# Substitutions in a nanobody designed against ribonuclease VapC

The target is bacterial ribonuclease VapC: MKGSRKDRRKGKMKKVLDAHALMAYFEREPAYEKVKELLSSAAEKDNNLLMTSVNYGEVYYSVLREFGQTKAEDIDRIIDTFPIDIIEVDKNLAREAAKFKATKKMSYADCMAAALAKLHKAEVITGDKEFKEVEKEIKICWV

The starting nanobody, numbered sequentially like the target: QVQLQESGGGLVQPGGSLRLSCAASGTAFSELNLGWYRQAPGKERELVASISSLGRTNYAESVEGRFTISRDNVKNTLYLQMNSLKPEDTAMYYCRDIMWSSWGQGTQVTVSS

Predicted structure:
Amino acid sequence: MKGSRKDRRKGKMKKVLDAHALMAYFEREPAYEKVKELLSSAAEKDNNLLMTSVNYGEVYYSVLREFGQTKAEDIDRIIDTFPIDIIEVDKNLAREAAKFKATKKMSYADCMAAALAKLHKAEVITGDKEFKEVEKEIKICWV
Amino acid sequence: QVQLQESGGGLVQPGGSLRLSCAASGTAFSELNLGWYRQAPGKERELVASISSLGRTNYAESVEGRFTISRDNVKNTLYLQMNSLKPEDTAMYYCRDIMWSSWGQGTQVTVSS
Repeated sequence: MKGSRKDRRKGKMKKVLDAHALMAYFEREPAYEKVKELLSSAAEKDNNLLMTSVNYGEVYYSVLREFGQTKAEDIDRIIDTFPIDIIEVDKNLAREAAKFKATKKMSYADCMAAALAKLHKAEVITGDKEFKEVEKEIKICWV
Repeated sequence: QVQLQESGGGLVQPGGSLRLSCAASGTAFSELNLGWYRQAPGKERELVASISSLGRTNYAESVEGRFTISRDNVKNTLYLQMNSLKPEDTAMYYCRDIMWSSWGQGTQVTVSS
């Protein structure tokens, strides 16, 4: 359940973006329209989406592997213009991710996104069904 | 699905201006994250400017302040306004979605010194 029914949700609710969702935007996969809408809303409200540096690294290596160095560098520059704050992984975030990893059938990278959402009382924007493992604890914006 | 065609190149003197056009056919133009690229003789292709489907723009350092990328989603056309042209801007110019791997014919820009 989103907090969309509350009058004060504007500009305060954070959303965490995973790599799968951002790649869907760039590759115009079925989730494209939803992710574009979330990015546009973040820009309009001056309320950037959050993404861990680990999940950003997944975007970078996915482009690098599939399309090569030049495109990875170009996409990196383009993402710098997007309403996305890249969040460094500190010890506290890593510990929270580890708690998820110890008990959930999720990659450690997915656990990083979940942990960031927990710490910010935010939802995760994802189409990755692994996030069903945390659906009772973390609000999911399915794309 | 969407096809893009470059035009507007030509011969111009240093300090001059040109406007390149990239006309699209098809219905998905507004969804594209578009870029202008160039390839000078003996060099690799480079991304010169981009404009996302969000309308956000990015420029290579070498052209910032001189070139302006824009899009018209009604006319399905991408533009590159090139001002204060230098001999170093001489290249074949291409447009495409930033995620594509194929290239069109391009349009030649020649800045004679």

All structures and outcomes here are computed predictions, unverified by experiment.

## Trial 1: p.Ile98Leu

With p.Ile98Leu in place, the binder is predicted to greatly underperform the starting design, our first template. Ile98, in CDR3, rests against target Phe26, Ile75 and Ile78, whereas the leucine variant cannot be placed reliably. The side chains are equal in size, so their branching probably matters in this loop.

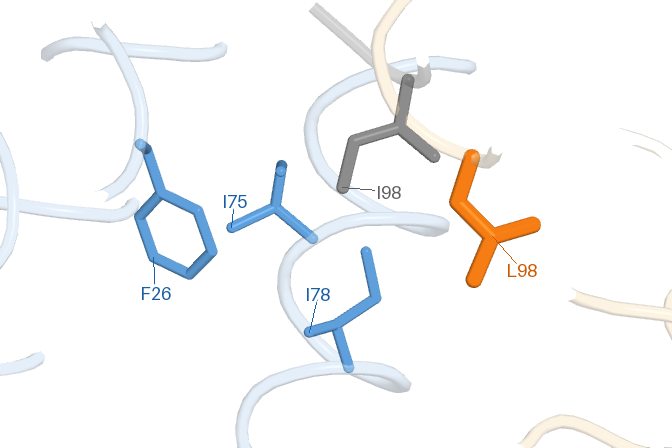
p.Ile98Leu, with the old side chain gray, the new one orange, and target Phe26, Ile75 and Ile78 blue. These views use one predicted model apiece and draw its polar contacts as dashes; some don't hold up in repeat predictions, and the text doesn't count them.

## Trial 2: p.Ser30Ala, p.Leu54Phe, p.Asn58Lys, p.Asp97Glu

With these substitutions, the modelled binder appears to bind more tightly, and it becomes the template. In CDR2, Phe54 keeps leucine's contacts with target Leu39, Ser40 and Phe82 and adds Tyr25 and Pro83. Position 58 trades a hydrogen bond to target Arg77 for a salt bridge with Asp80. Binder Ala30 and Glu97 make no lasting contact. The larger ring and the charge pair are plausible contributors, but neither is isolated.

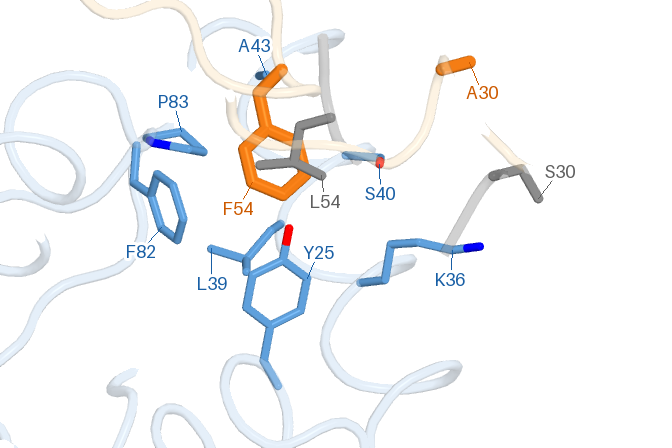
p.Leu54Phe and p.Ser30Ala, with target Tyr25, Leu39, Phe82 and Pro83.

## Trial 3: p.Phe54Val

The p.Phe54Val variant is predicted to be a much worse binder than the template. Valine touches only target Ala43, probably leaving the largely hydrophobic patch around Tyr25, Leu39 and Phe82 poorly covered.

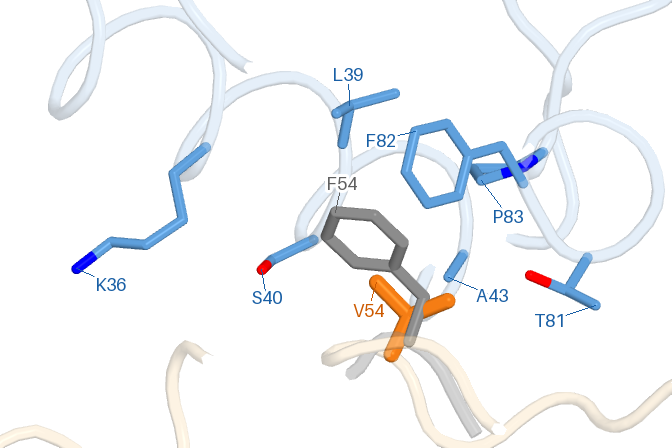
p.Phe54Val, with target Leu39, Ala43 and Phe82.

## Trial 4: p.Ser53Phe

With p.Ser53Phe, binding is expected to decrease sharply relative to the template. Ser53, in CDR2, only grazes target Tyr25, while the new ring lies against Tyr25, Lys36 and Ser40. However, binder Phe54 loses target Tyr25 and picks up Ala43 and Thr81, suggesting that the adjacent rings compete for space.

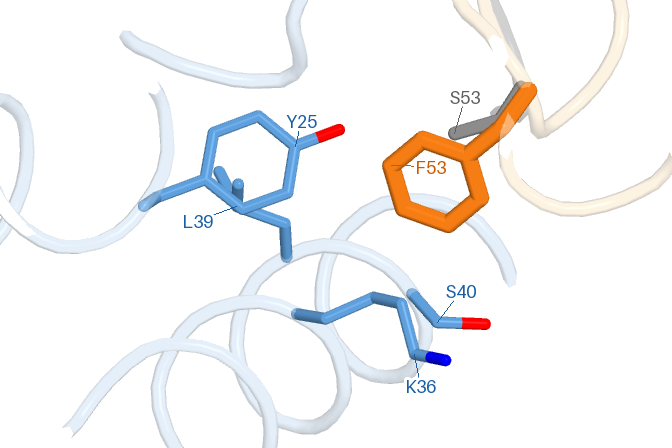
p.Ser53Phe, with target Tyr25, Lys36, Leu39 and Ser40.

## Trial 5: p.Ile51Val, p.Ser53Asp, p.Phe54Leu, p.Arg56Ala

With these CDR2 substitutions, the modelled association seems to deteriorate markedly. Asp53 gains salt bridges with target Arg28 and Lys36 and hydrogen bonds to Tyr25 and Tyr32. But Leu54 touches only target Lys36, and Ala56 loses arginine's hydrogen bond to target Asn48 and most of its packing. Position 51 makes little contact either way. The new polar contacts apparently cannot offset the losses.

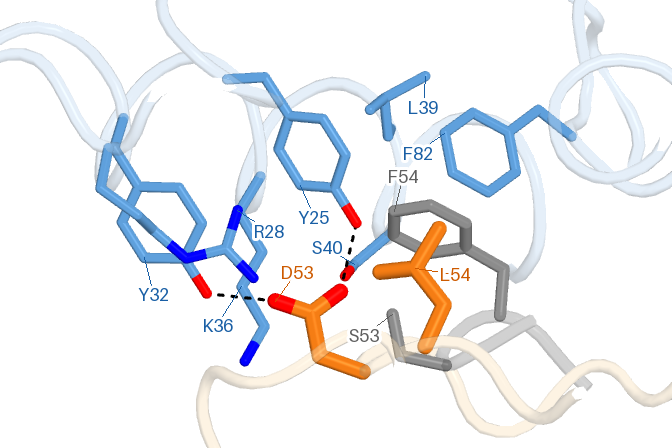
p.Phe54Leu and p.Ser53Asp, with target Tyr25, Arg28, Tyr32 and Lys36.

## Trial 6: p.Asn33Gly, p.Ser50Thr, p.Ser52Leu, p.Ser101Asp

In simulations, this variant is predicted to bind far less favorably than the template and has no dependable orientation. In the template, Asn33 in CDR1 hydrogen-bonds to target Tyr25, and Ser52 in CDR2 to the backbone of target Thr81. Neither glycine nor leucine can supply those side-chain bonds, which may contribute.

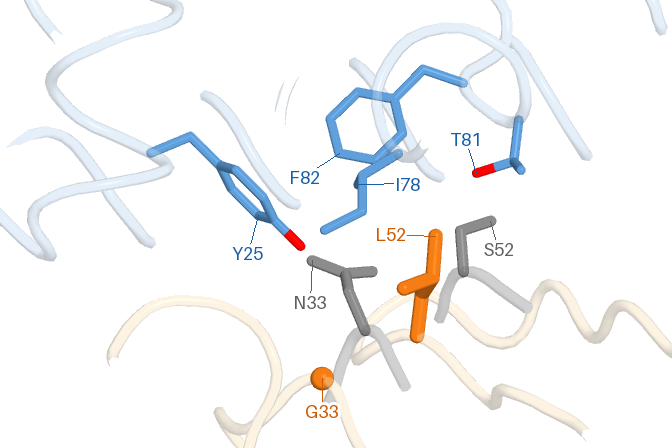
p.Ser52Leu and p.Asn33Gly, with target Tyr25, Ile78, Thr81 and Phe82.

## Trial 7: p.Glu31Met, p.Leu34Trp, p.Phe54Tyr, p.Arg56Leu

With these substitutions in place, the binder is predicted to fall far short of the template, and its placement is uncertain. Methionine cannot reproduce Glu31's salt bridge with target Lys36, nor leucine Arg56's hydrogen bond to target Asn48. Binder Tyr54 adds a hydroxyl, and Trp34 adds bulk at a position with little target contact. These effects cannot be separated.

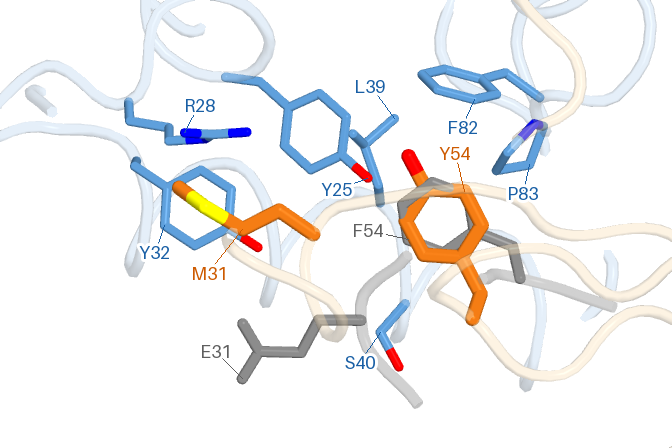
p.Phe54Tyr and p.Glu31Met, with target Tyr25, Tyr32, Leu39 and Phe82.

## Trial 8: p.Asn33Phe, p.Arg56Trp, p.Lys58Asn, p.Met99Leu

This variant is predicted to be a much worse binder than the template. It replaces the side chains that bond to target Tyr25, Asn48 and Asp80, along with the methionine touching target Phe67 and Ile75. Lost polar pairing is a plausible cause, but no trustworthy complex emerges to show the new contacts.

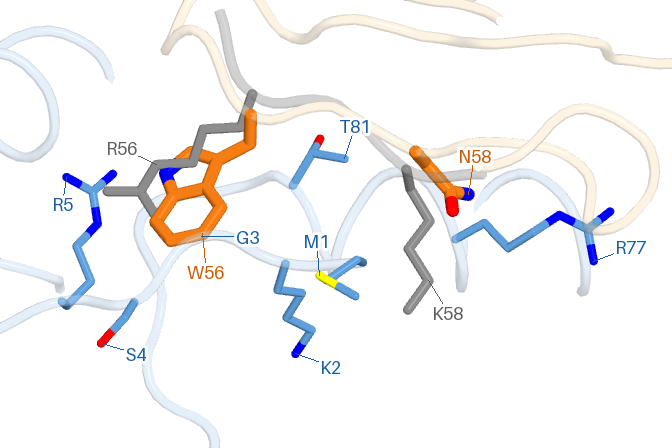
p.Arg56Trp and p.Lys58Asn, with target Met1 to Arg5, Arg77 and Thr81.

## Trial 9: p.Ala30Ser, p.Ser53Asn, p.Phe54Val, p.Lys58Asn

Once these substitutions are made, binding is expected to drop steeply relative to the template. Val54 again reaches only target Ala43, and Asn53 merely brushes target Tyr25 and Lys36, so nothing seems to replace the ring. Asn58 exchanges the salt bridge with target Asp80 for a hydrogen bond to Arg77, while binder Ser30 stays unengaged.

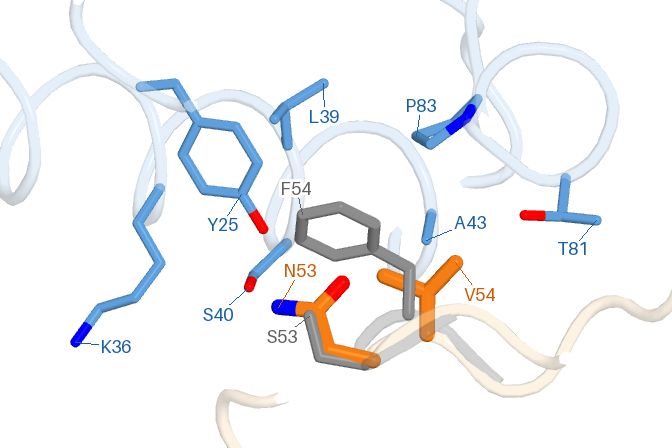
p.Phe54Val and p.Ser53Asn, with target Tyr25, Lys36 and Ala43.

## Trial 10: p.Ile98Leu

With p.Ile98Leu, now on the trial 2 template, the modelled association seems to deteriorate greatly. Ile98 touches target Asp74 and Ile78 and makes a backbone hydrogen bond to Lys71. Leucine retains only the Ile78 contact, suggesting a poorer fit in this setting.

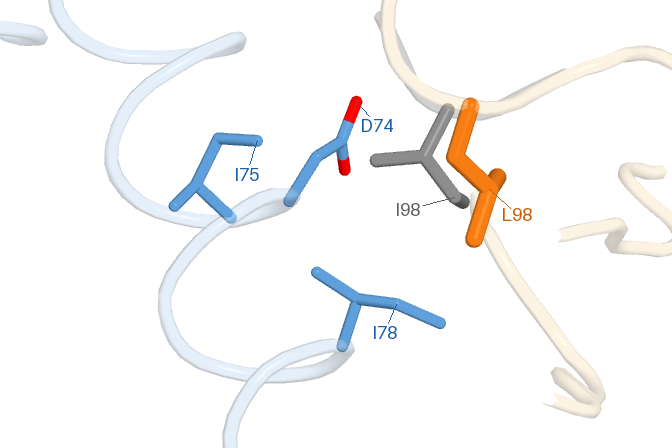
p.Ile98Leu, with target Asp74, Ile75 and Ile78.

## Trial 11: p.Ser53Phe, p.Phe54Val, p.Ile98Leu, p.Ser101Gly

In simulations, this variant is predicted to bind more favorably than the template, and it becomes the new template. Phe53 covers target Tyr25, Lys36, Leu39, Ser40 and Phe82, while Val54 sits against target Ala43. Each of these two substitutions is predicted to be strongly unfavorable alone. Together, they apparently move the ring one position along, with valine making room.

In CDR3, Leu98 still touches only target Ile78, and Gly101 has no lasting contact. However, binder Arg96 and Glu97 gain salt bridges with target Asp74 and Arg28, respectively, and Arg96 escapes the like charge of target Lys71. Flexible glycine may let the loop accommodate leucine, although no trial isolates it.

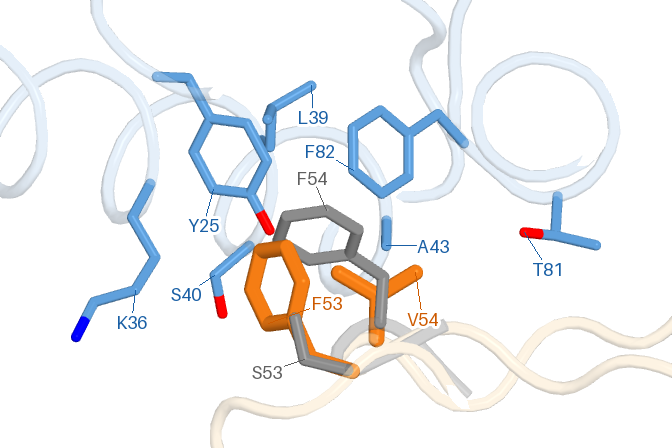
p.Phe54Val and p.Ser53Phe, with target Tyr25, Leu39, Ala43 and Phe82.

## Trial 12: p.Trp100Thr

With p.Trp100Thr in place, the binder is predicted to outperform the template and is carried forward. Trp100, in CDR3, touches target Phe67 and Lys71 and hydrogen-bonds to the backbone of Phe26, whereas threonine only skims Lys71. Its neighbors gain contacts, though: Leu98 with target Asp74, and Met99 with target Tyr25 and Ile78. Removing bulk may help the loop settle, outweighing contacts lost here and elsewhere.

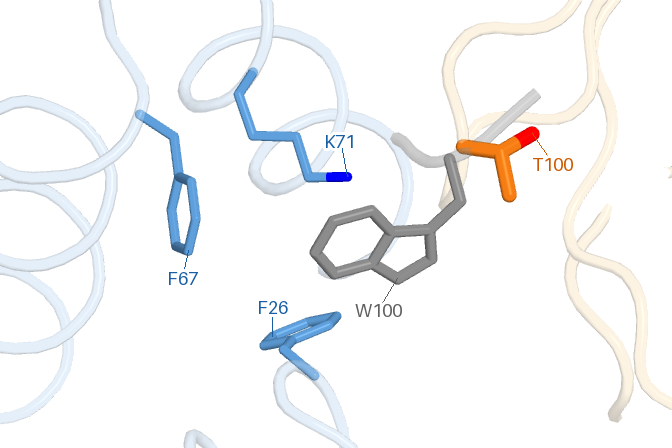
p.Trp100Thr, with target Phe26, Phe67 and Lys71.

## Trial 13: p.Ala30Ser, p.Val54Leu, p.Lys58Asn, p.Thr100Trp

With these substitutions, the modelled binder appears to bind much less tightly. Ser30 remains unengaged, Leu54 adds contacts with target Ser40 and Pro83, and Trp100 regains its bond to target Phe26. Yet positions 58 and 56 lose their salt bridges with target Asp80 and Asp46, and binder Ser52 lets go of target Thr81. The added bulk may unsettle CDR2, but no single cause is established.

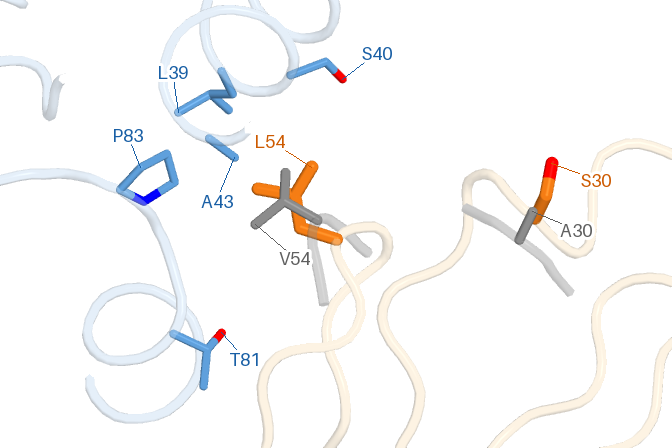
p.Val54Leu and p.Ala30Ser, with target Ser40, Ala43, Thr81 and Pro83.

## Trial 14: p.Asn33Val, p.Ser50Pro, p.Ser52Arg, p.Val54Ile

This variant is predicted to be a far worse binder than the template, with no reliable bound arrangement. Valine cannot keep Asn33's hydrogen bond to target Tyr25, arginine may be too large for Ser52's place beside target Thr81 and Phe82, and proline may distort the binder's backbone. The effect of Ile54, replacing the valine against target Ala43, is unknown.

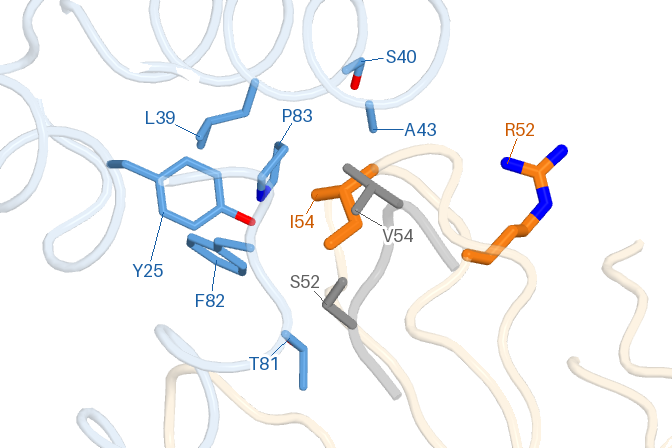
p.Val54Ile and p.Ser52Arg, with target Ala43, Thr81 and Phe82.

## Trial 15: p.Arg96Tyr

With p.Arg96Tyr, binding is expected to stay about level with the template, which is retained. This CDR3 position exchanges its salt bridge with target Asp74 for a hydrogen bond and packing against the same residue, apparently an even trade.

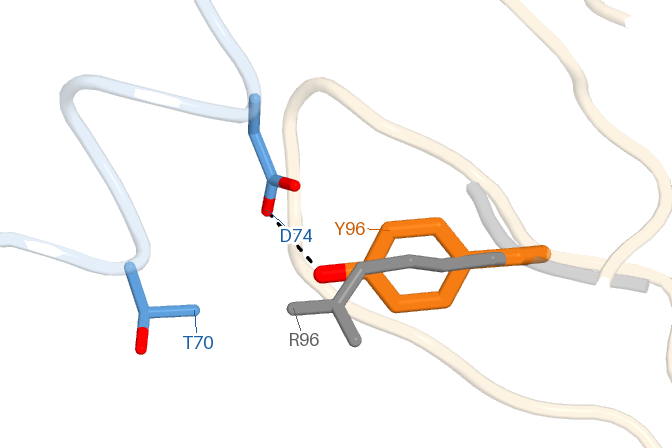
p.Arg96Tyr, with target Thr70 and Asp74.

## Trial 16: p.Met99Leu

With p.Met99Leu, the modelled association seems to hold, and the template is unchanged. Leucine keeps methionine's contacts with target Phe26 and Ile78 and the backbone hydrogen bond to Lys71, though it misses Tyr25. Either hydrophobic side chain seems adequate at this CDR3 position.

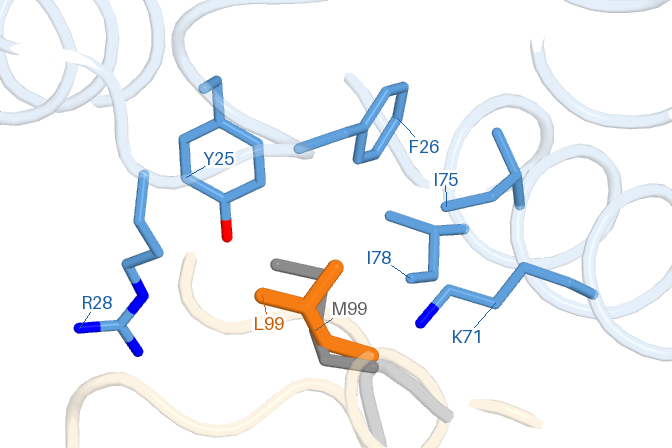
p.Met99Leu, with target Tyr25, Phe26, Lys71 and Ile78.

## The resulting design

The best design comes from trial 12: QVQLQESGGGLVQPGGSLRLSCAASGTAFAELNLGWYRQAPGKERELVASISFVGRTKYAESVEGRFTISRDNVKNTLYLQMNSLKPEDTAMYYCRELMTGSWGQGTQVTVSS

It carries p.Ser30Ala, p.Ser53Phe, p.Leu54Val, p.Asn58Lys, p.Asp97Glu, p.Ile98Leu, p.Trp100Thr and p.Ser101Gly. It is predicted to bind far better than the starting design, and its interface is modelled with confidence.

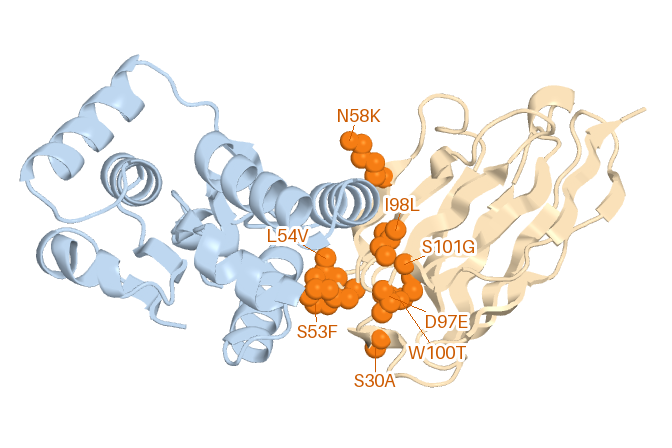
The final complex, with the target pale blue, the binder pale orange, and side chains that differ from the start as orange spheres.

## What VapC wants from a binder

The predictions favor a single phenylalanine in CDR2 against target Tyr25, Leu39 and Phe82. The best design puts it at position 53, beside a small Val54. Variants that add a second ring at these positions, or remove the only one, fare poorly.

Around this patch, the favored binder pairs Glu31 with target Lys36, Arg56 with target Asp46, and Lys58 with target Asp80. Its small, polar Asn33 and Ser52 hydrogen-bond to target Tyr25 and Thr81. These seem worth keeping, although they were only changed in groups.

In CDR3, the predictions favor hydrophobic side chains at 98 and 99 against target Ile78, with methionine or leucine serving at 99. Arginine or tyrosine at 96 can engage target Asp74, and threonine is preferred to bulky tryptophan at 100. The predictions disfavor p.Ile98Leu alone but accept it within the trial 11 combination, so a substitution is best judged together with its neighbors.